# Side-chain substitutions in a minibinder against a RelE/ParE family toxin

A surface that mixes nonpolar side chains, charged groups and exposed backbone sets a binder a difficult problem: it must cover the hydrophobic parts while giving partners to the polar groups it shields from water. The target here, a type II toxin-antitoxin system RelE/ParE family toxin from Methanomicrobiales, presented such a site across helices, strands and loops.

Target sequence: MEYAIVWTDKSRKNLEKIPKKTAARIIERVDDIRDDPFPHIDRLAGSPWYKYRVGKYRVILDIKRNALIIFVIKVGPRRVVYRNLE

The starting design was a helical minibinder of 65 residues: SPELEREKAELIAENERHKRAALRSLAEMAPYLSPEERRRKTANIYKSAAETLERQLKEAIEAHQ

Backbone model:
Amino acid sequence: MEYAIVWTDKSRKNLEKIPKKTAARIIERVDDIRDDPFPHIDRLAGSPWYKYRVGKYRVILDIKRNALIIFVIKVGPRRVVYRNLE
Amino acid sequence: SPELEREKAELIAENERHKRAALRSLAEMAPYLSPEERRRKTANIYKSAAETLERQLKEAIEAHQ
């Protein structure tokens, strides 16, 4: 079984600020873990969300195990991605 | 049982909403994907939605036995 990937409006706007070739690679790397995401990600401290490292970028994920959906919440460099998450 | 039929209908509707959200997301990501990648990911969305619903319906039926 594999997860469906849903990019939120916010995460899509994040990708628009990243060079197109790099954004395409980030998308591919998220897609690569859809069959078994948990070995590749870490829980975000103080949050039900997860983080996935792709080079210098971090991808914030909300994973609905019962529905097999991964929502991509936010994408950005480490220093920027954690702002406004609390 | 009327309760089981209601639960099945809710699972079907939720599955359809999630499938549509995934398809819309994929369509909006098209500038980053080749046509072949998009076709493959589209097929995977349909397969995943079908497998998820089948599992959830089976679990709901077994819970009412």
């Amino acid at each position: 079984m594999e997860y469906a990937i849903v990019w939120t409006d916010k995460s899509r706007k994040n990708l628009e600020k990243i060079p197109k070739k790099t954004a395409a690679r980030i998308i591919e790397r998220v897609d690569d873990i859809r069959d078994d995401p948990f070995p590749h990600i870490d829980r975000l401290a103080g949050s039900p969300w997860y983080k996935y490292r792709v080079g210098k970028y971090r991808v914030i994920l909300d994973i609905k195990r019962n529905a097999l959906i991964i929502f991509v919440i936010k994408v950005g460099p480490r220093r920027v991605v954690y702002r406004n998450l609390e | 049982s009327p309760e089981l039929e209601r639960e099945k209908a809710e699972l079907i509707a939720e599955n359809e909403r999630h499938k549509r959200a995934a398809l819309r997301s994929l369509a909006e990501m098209a500038p980053y994907l080749s046509p072949e990648e998009r076709r493959r990911k589209t097929a995977n969305i349909y397969k995943s939605a079908a497998e998820t619903l089948e599992r959830q319906l089976k679990e709901a039926i077994e819970a009412h036995q």

All structures and binding effects described here were computed, and none was measured. Each mutant was compared with the template, meaning the best design up to that point.

## 1. Y32E

Tyr32, in the binder's first helix, lay against target Lys20, Ala23, Ala24 and Ile27. With Y32E, predicted binding was far weaker, and the template was kept. The mutant could not be placed reliably on the target, probably because a charged carboxylate was a poor replacement for a ring on this largely nonpolar patch.

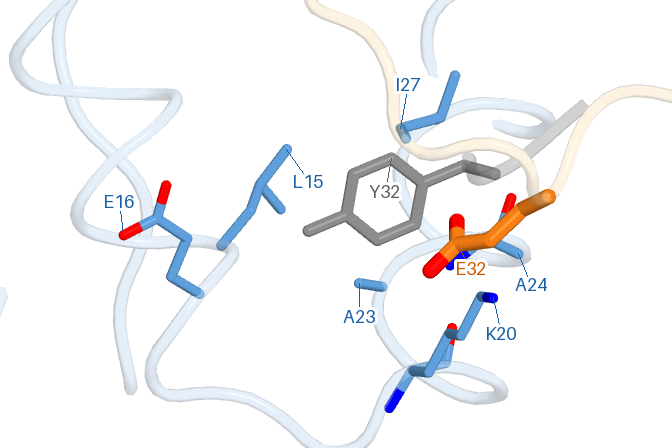
Y32E laid onto the template's pose, with the old side chain gray, the new one orange, and target residues including Lys20, Ala23, Ala24 and Ile27 blue. Dashes in these pictures mark polar contacts in a single prediction; only those that persist from model to model count as bonds in the text.

## 2. E37Q

Glu37, in the binder's second helix, had no lasting contact with the target. E37Q increased predicted affinity, and this mutant became the template. Gln37 hydrogen-bonded to target Glu28, which also gained salt bridges from binder Arg40 and Lys41. Removing a negative charge plausibly eased the approach to this acidic residue.

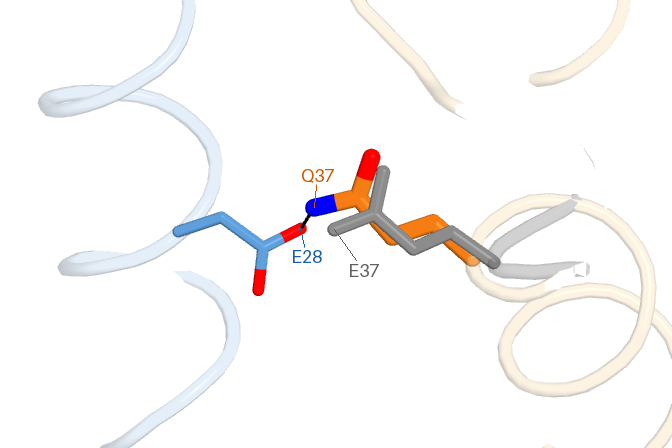
E37Q with target Glu28.

## 3. R55Q

R55Q replaced a second-helix arginine that hydrogen-bonded to both the backbone and the side chain of target Asn66. The mutant was predicted to bind worse and was set aside. Gln55 found no steady partner, perhaps because it lacked arginine's reach.

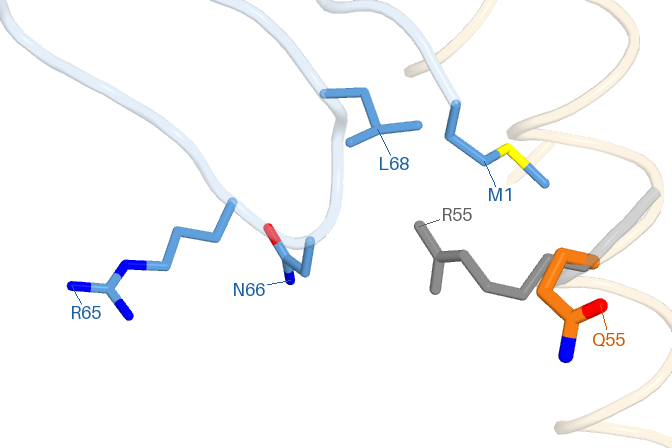
R55Q with target Met1, Arg65, Asn66 and Leu68.

## 4. M29L and N44R

M29L changed a first-helix residue touching target Trp7, Arg12, Leu15 and Ile27, while N44R changed a second-helix residue resting against target Arg34. Predicted binding was much stronger, and both substitutions entered the template.

Leu29 kept the contacts with Trp7 and Ile27, and binder Tyr32 now reached Leu15. Arg44, despite the like charge of Arg34, formed a salt bridge with target Asp31 as binder Arg40 lost its own. Better nonpolar fit, the new ion pair, or both could have been responsible.

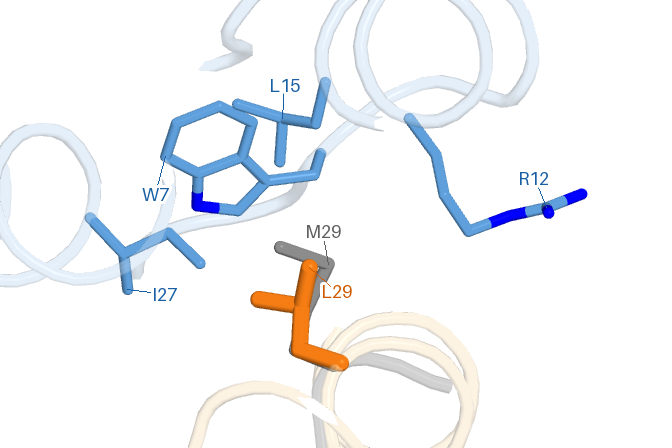
M29L with target Trp7, Arg12, Leu15 and Ile27.

## 5. Y32R

Y32R put arginine where the binder's tyrosine covered target Leu15, Lys20, Ala23, Ala24 and Ile27. Predicted affinity decreased sharply, so Tyr32 stayed. No dependable binding geometry emerged. Since both charges had fared badly here, the patch appeared to need a broad, uncharged side chain.

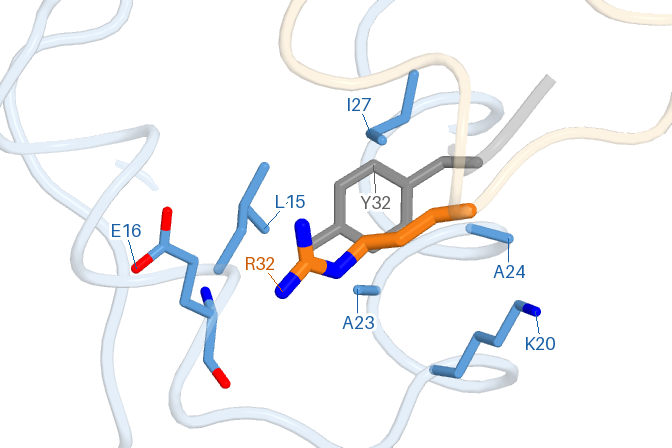
Y32R with target Leu15, Lys20, Ala23, Ala24 and Ile27.

## 6. T52I

Thr52, in the binder's second helix, rested on Ala67 in a target loop. T52I was predicted to diminish binding and was not retained. Ile52 touched target Leu68 instead, and binder Arg44 gained a salt bridge to target Glu2. The larger side chain may have fitted poorly against the loop.

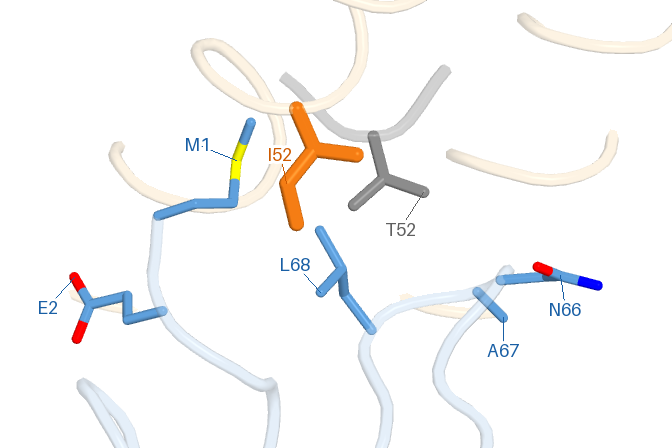
T52I with target Asn66, Ala67 and Leu68.

## 7. A22V and L29M

In the first helix, A22V enlarged an alanine that grazed target Ile5 and Val6, and L29M restored methionine where leucine met target Trp7 and Ile27. The pair was predicted to be very harmful, leaving the template unchanged.

Val22 contacted target Ala4, Met29 added target Arg12, and binder Ser48 lost its hydrogen bond to the backbone of target Glu2. Crowding against the strand was one possible cause, but the two substitutions could not be judged separately.

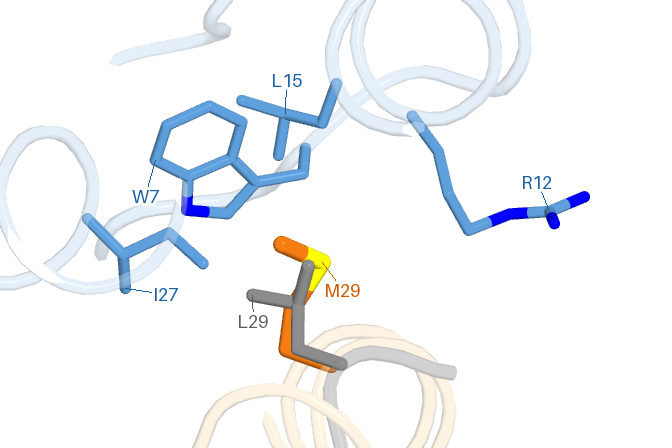
L29M with target Trp7, Arg12, Leu15 and Ile27.

## 8. E28V

The binder's own Glu28, in the first helix, formed a salt bridge with target Arg12 while lying near the like charge of target Asp9. E28V made predicted binding much weaker and was dropped. Val28 still touched Arg12, without the ion pair. Its branched bulk may have sat awkwardly there, although the contacts alone did not explain so large an effect.

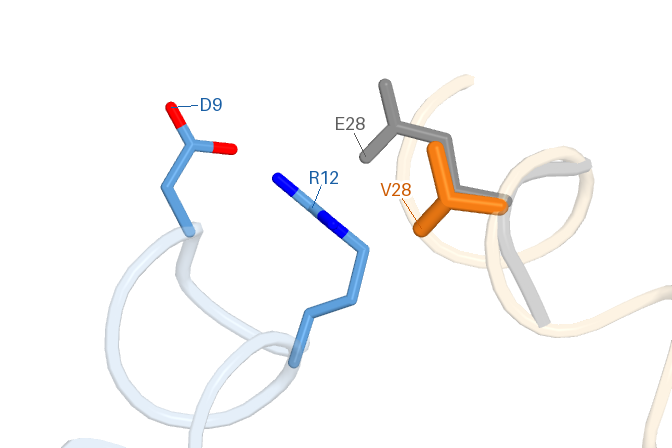
E28V with target Asp9 and Arg12.

## 9. A49F

A49F placed a ring at a second-helix position where alanine had made no consistent target contact. The substitution was predicted to boost binding and was carried forward. Phe49 reached target Ala4 and Ile69, probably burying nonpolar strand surface that a methyl group was too short to cover.

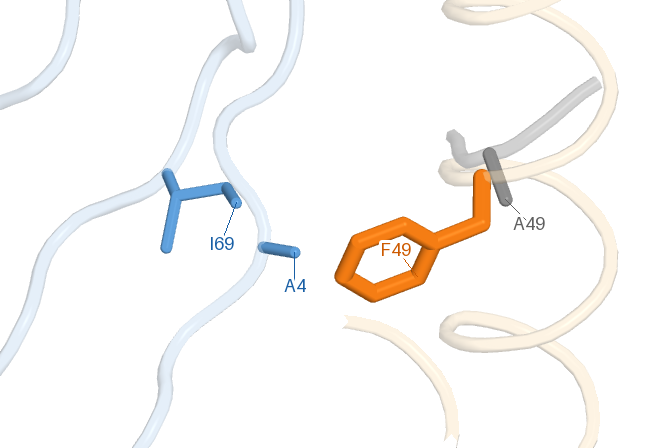
A49F with target Ala4 and Ile69.

## 10. S48T

Ser48, in the binder's second helix, now only brushed target Glu2, Tyr3 and Ala4. S48T left predicted affinity about the same, and serine was kept. Thr48 settled against Ala4, but this contact apparently added little.

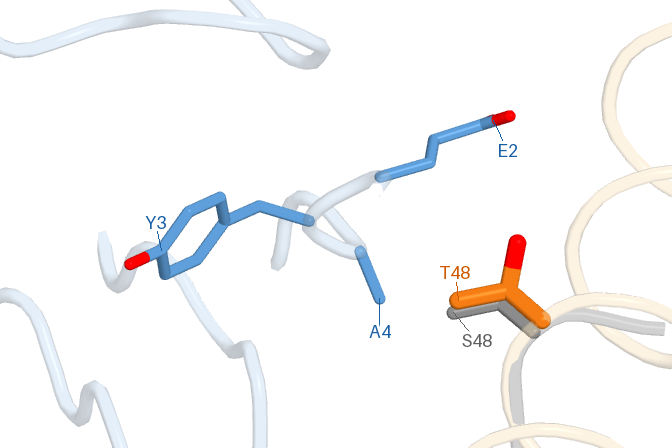
S48T with target Glu2, Tyr3 and Ala4.

## 11. T52S

T52S removed a methyl group from the binder threonine that lay on target Ala67. Predicted affinity decreased, and the template stood. Ser52 traded that packing for a hydrogen bond to the Ala67 backbone, and binder Tyr32 lost contact with target Leu15. Together with T52I, this suggested that threonine's intermediate size suited the loop.

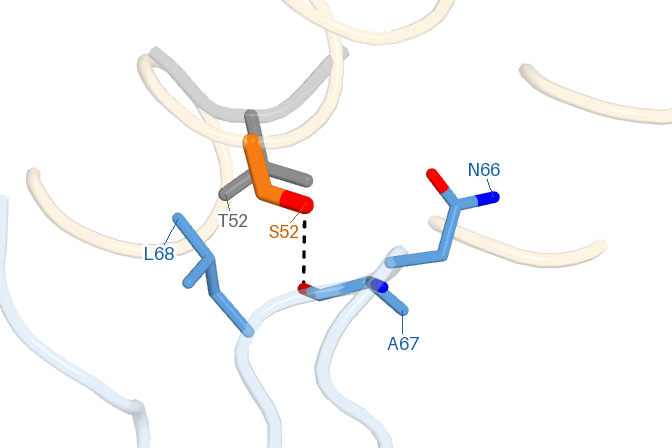
T52S with target Asn66, Ala67 and Leu68.

## 12. E28G and Q56R

E28G removed a binder side chain that by now leaned on target Arg12 without a salt bridge. Q56R replaced a second-helix glutamine at the fringe of target Asn66 and Ala67. The double mutant was predicted to bind better and became the template.

Gly28 and Arg56 made only glancing contact with those same neighbors, while binder Gln37 and Arg55 lost hydrogen bonds to the side chains of target Glu28 and Asn66, respectively. These contacts did not explain the gain, and neither substitution could be credited alone. Glutamate was evidently dispensable at binder position 28 in this setting.

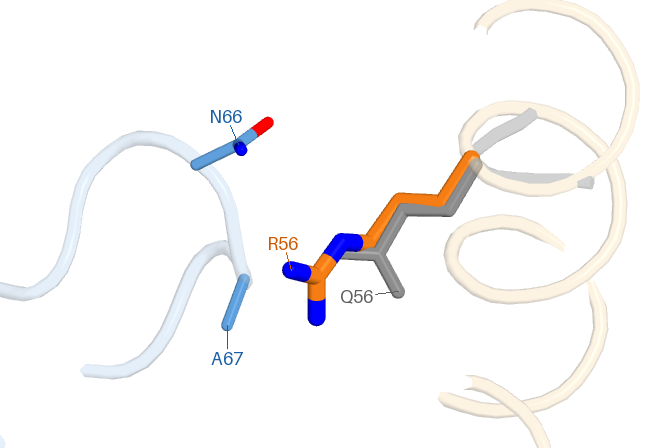
Q56R with target Asn66 and Ala67.

## 13. R24M

Arg24, in the binder's first helix, paired with target Asp9 but also lay close to the positive target Arg12. R24M was predicted to be harmless, though without benefit, and was not adopted. Met24 made no persistent contact. The lost attraction and the relieved repulsion may have roughly cancelled.

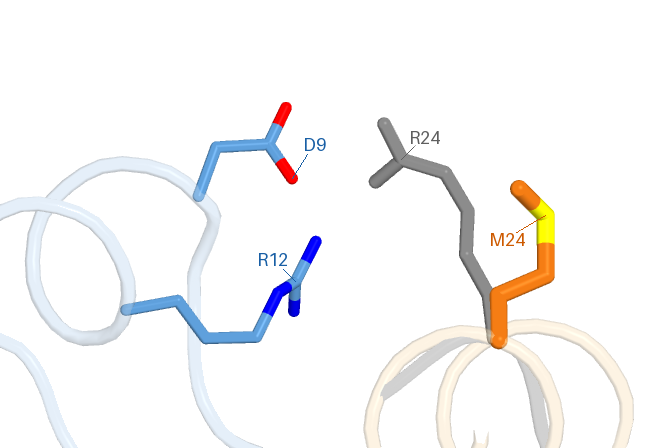
R24M with target Asp9 and Arg12.

## 14. A22M

A22M lengthened the first-helix alanine that lightly touched target Val6. Predicted binding was far weaker, so alanine remained. Met22 pressed against target Ala4, Ile5 and Val6, but binder Phe49, Thr52 and Arg55 lost their respective contacts with target Ile69, Ala67 and Asn66. The added bulk probably wedged the second helix away.

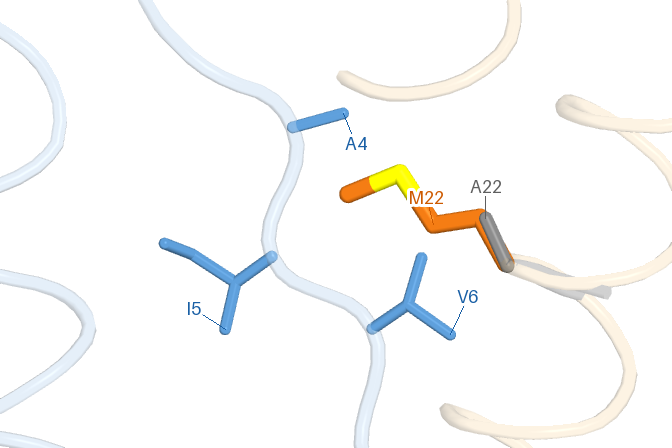
A22M with target Ala4, Ile5 and Val6.

## 15. R24N

R24N put a short amide in place of the binder arginine that bridged to target Asp9 near target Arg12. Predicted affinity was essentially unchanged, and the template was kept. Like methionine, Asn24 had no regular partner, suggesting that this position contributed little overall.

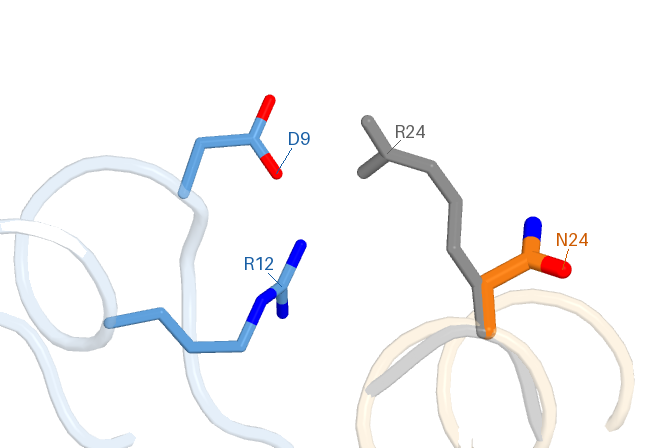
R24N with target Asp9 and Arg12.

## 16. S25T and R55T

Binder Ser25, in the first helix, nestled against target Val6 and Trp7 and hydrogen-bonded to the Trp7 backbone. Binder Arg55 bonded to the backbone of target Asn66. Together, S25T and R55T were predicted to diminish binding greatly, and neither was retained.

Thr25 kept its Trp7 interactions but lost Val6, Thr55 had no stable contact, and binder Arg44 lost a salt bridge to target Glu2. Given the result for R55Q, losing Arg55 probably contributed, while the share due to S25T remained unknown.

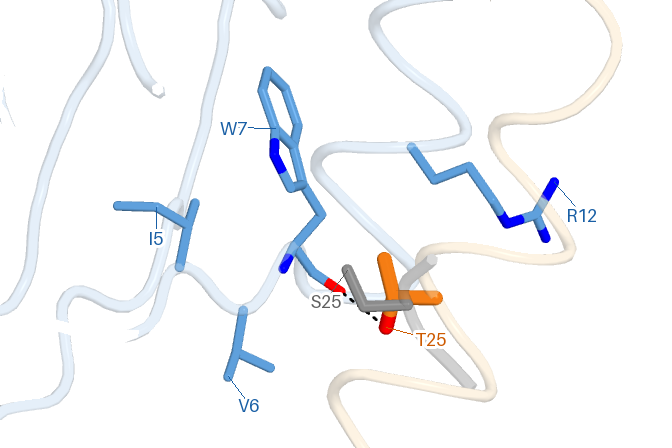
S25T with target Ile5, Val6, Trp7 and Arg12.

## The best design and what the target favors

Mutant 12 ranked highest. It carried E28G, M29L, E37Q, N44R, A49F and Q56R, had a confidently modelled interface, and was predicted to bind far better than the starting design.

Final sequence: SPELEREKAELIAENERHKRAALRSLAGLAPYLSPEQRRRKTARIYKSFAETLERRLKEAIEAHQ

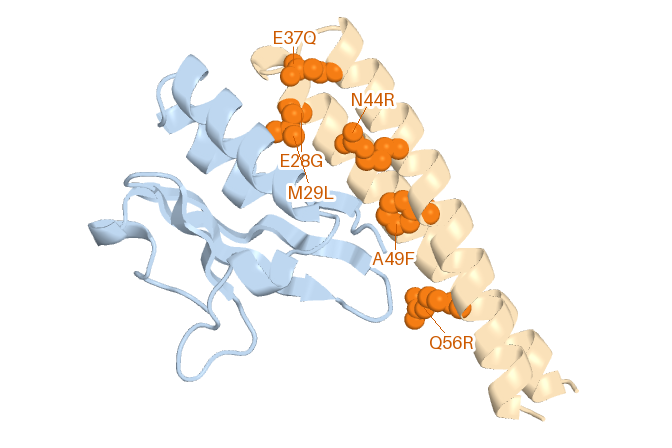
The final complex, with the target pale blue, the binder pale orange, and side chains that differ from the start as orange spheres.

On the binder's first helix, the predictions favored aromatic Tyr32 over the patch around target Ala23 and Ile27. Beside it, the best design placed nonpolar Leu29 on target Trp7 and Ile27, and small, hydrogen-bonding Ser25 at the Trp7 backbone, although neither position was varied alone.

On the second helix, they favored a large hydrophobic residue at 49 against target Ala4 and Ile69, threonine at 52 against target Ala67, and a long hydrogen-bond donor at 55 for the backbone of target Asn66. The target's acidic Glu2, Glu28 and Asp31 were met by positive binder residues at 41 and 44, with a neutral amide preferred to an acid at 37.

Binder positions 24 and 48 tolerated the substitutions tried. The predictions argued against charge at 32, valine at 28, shorter side chains at 55, and bulk at 22, where new local contacts came at the expense of others along the interface.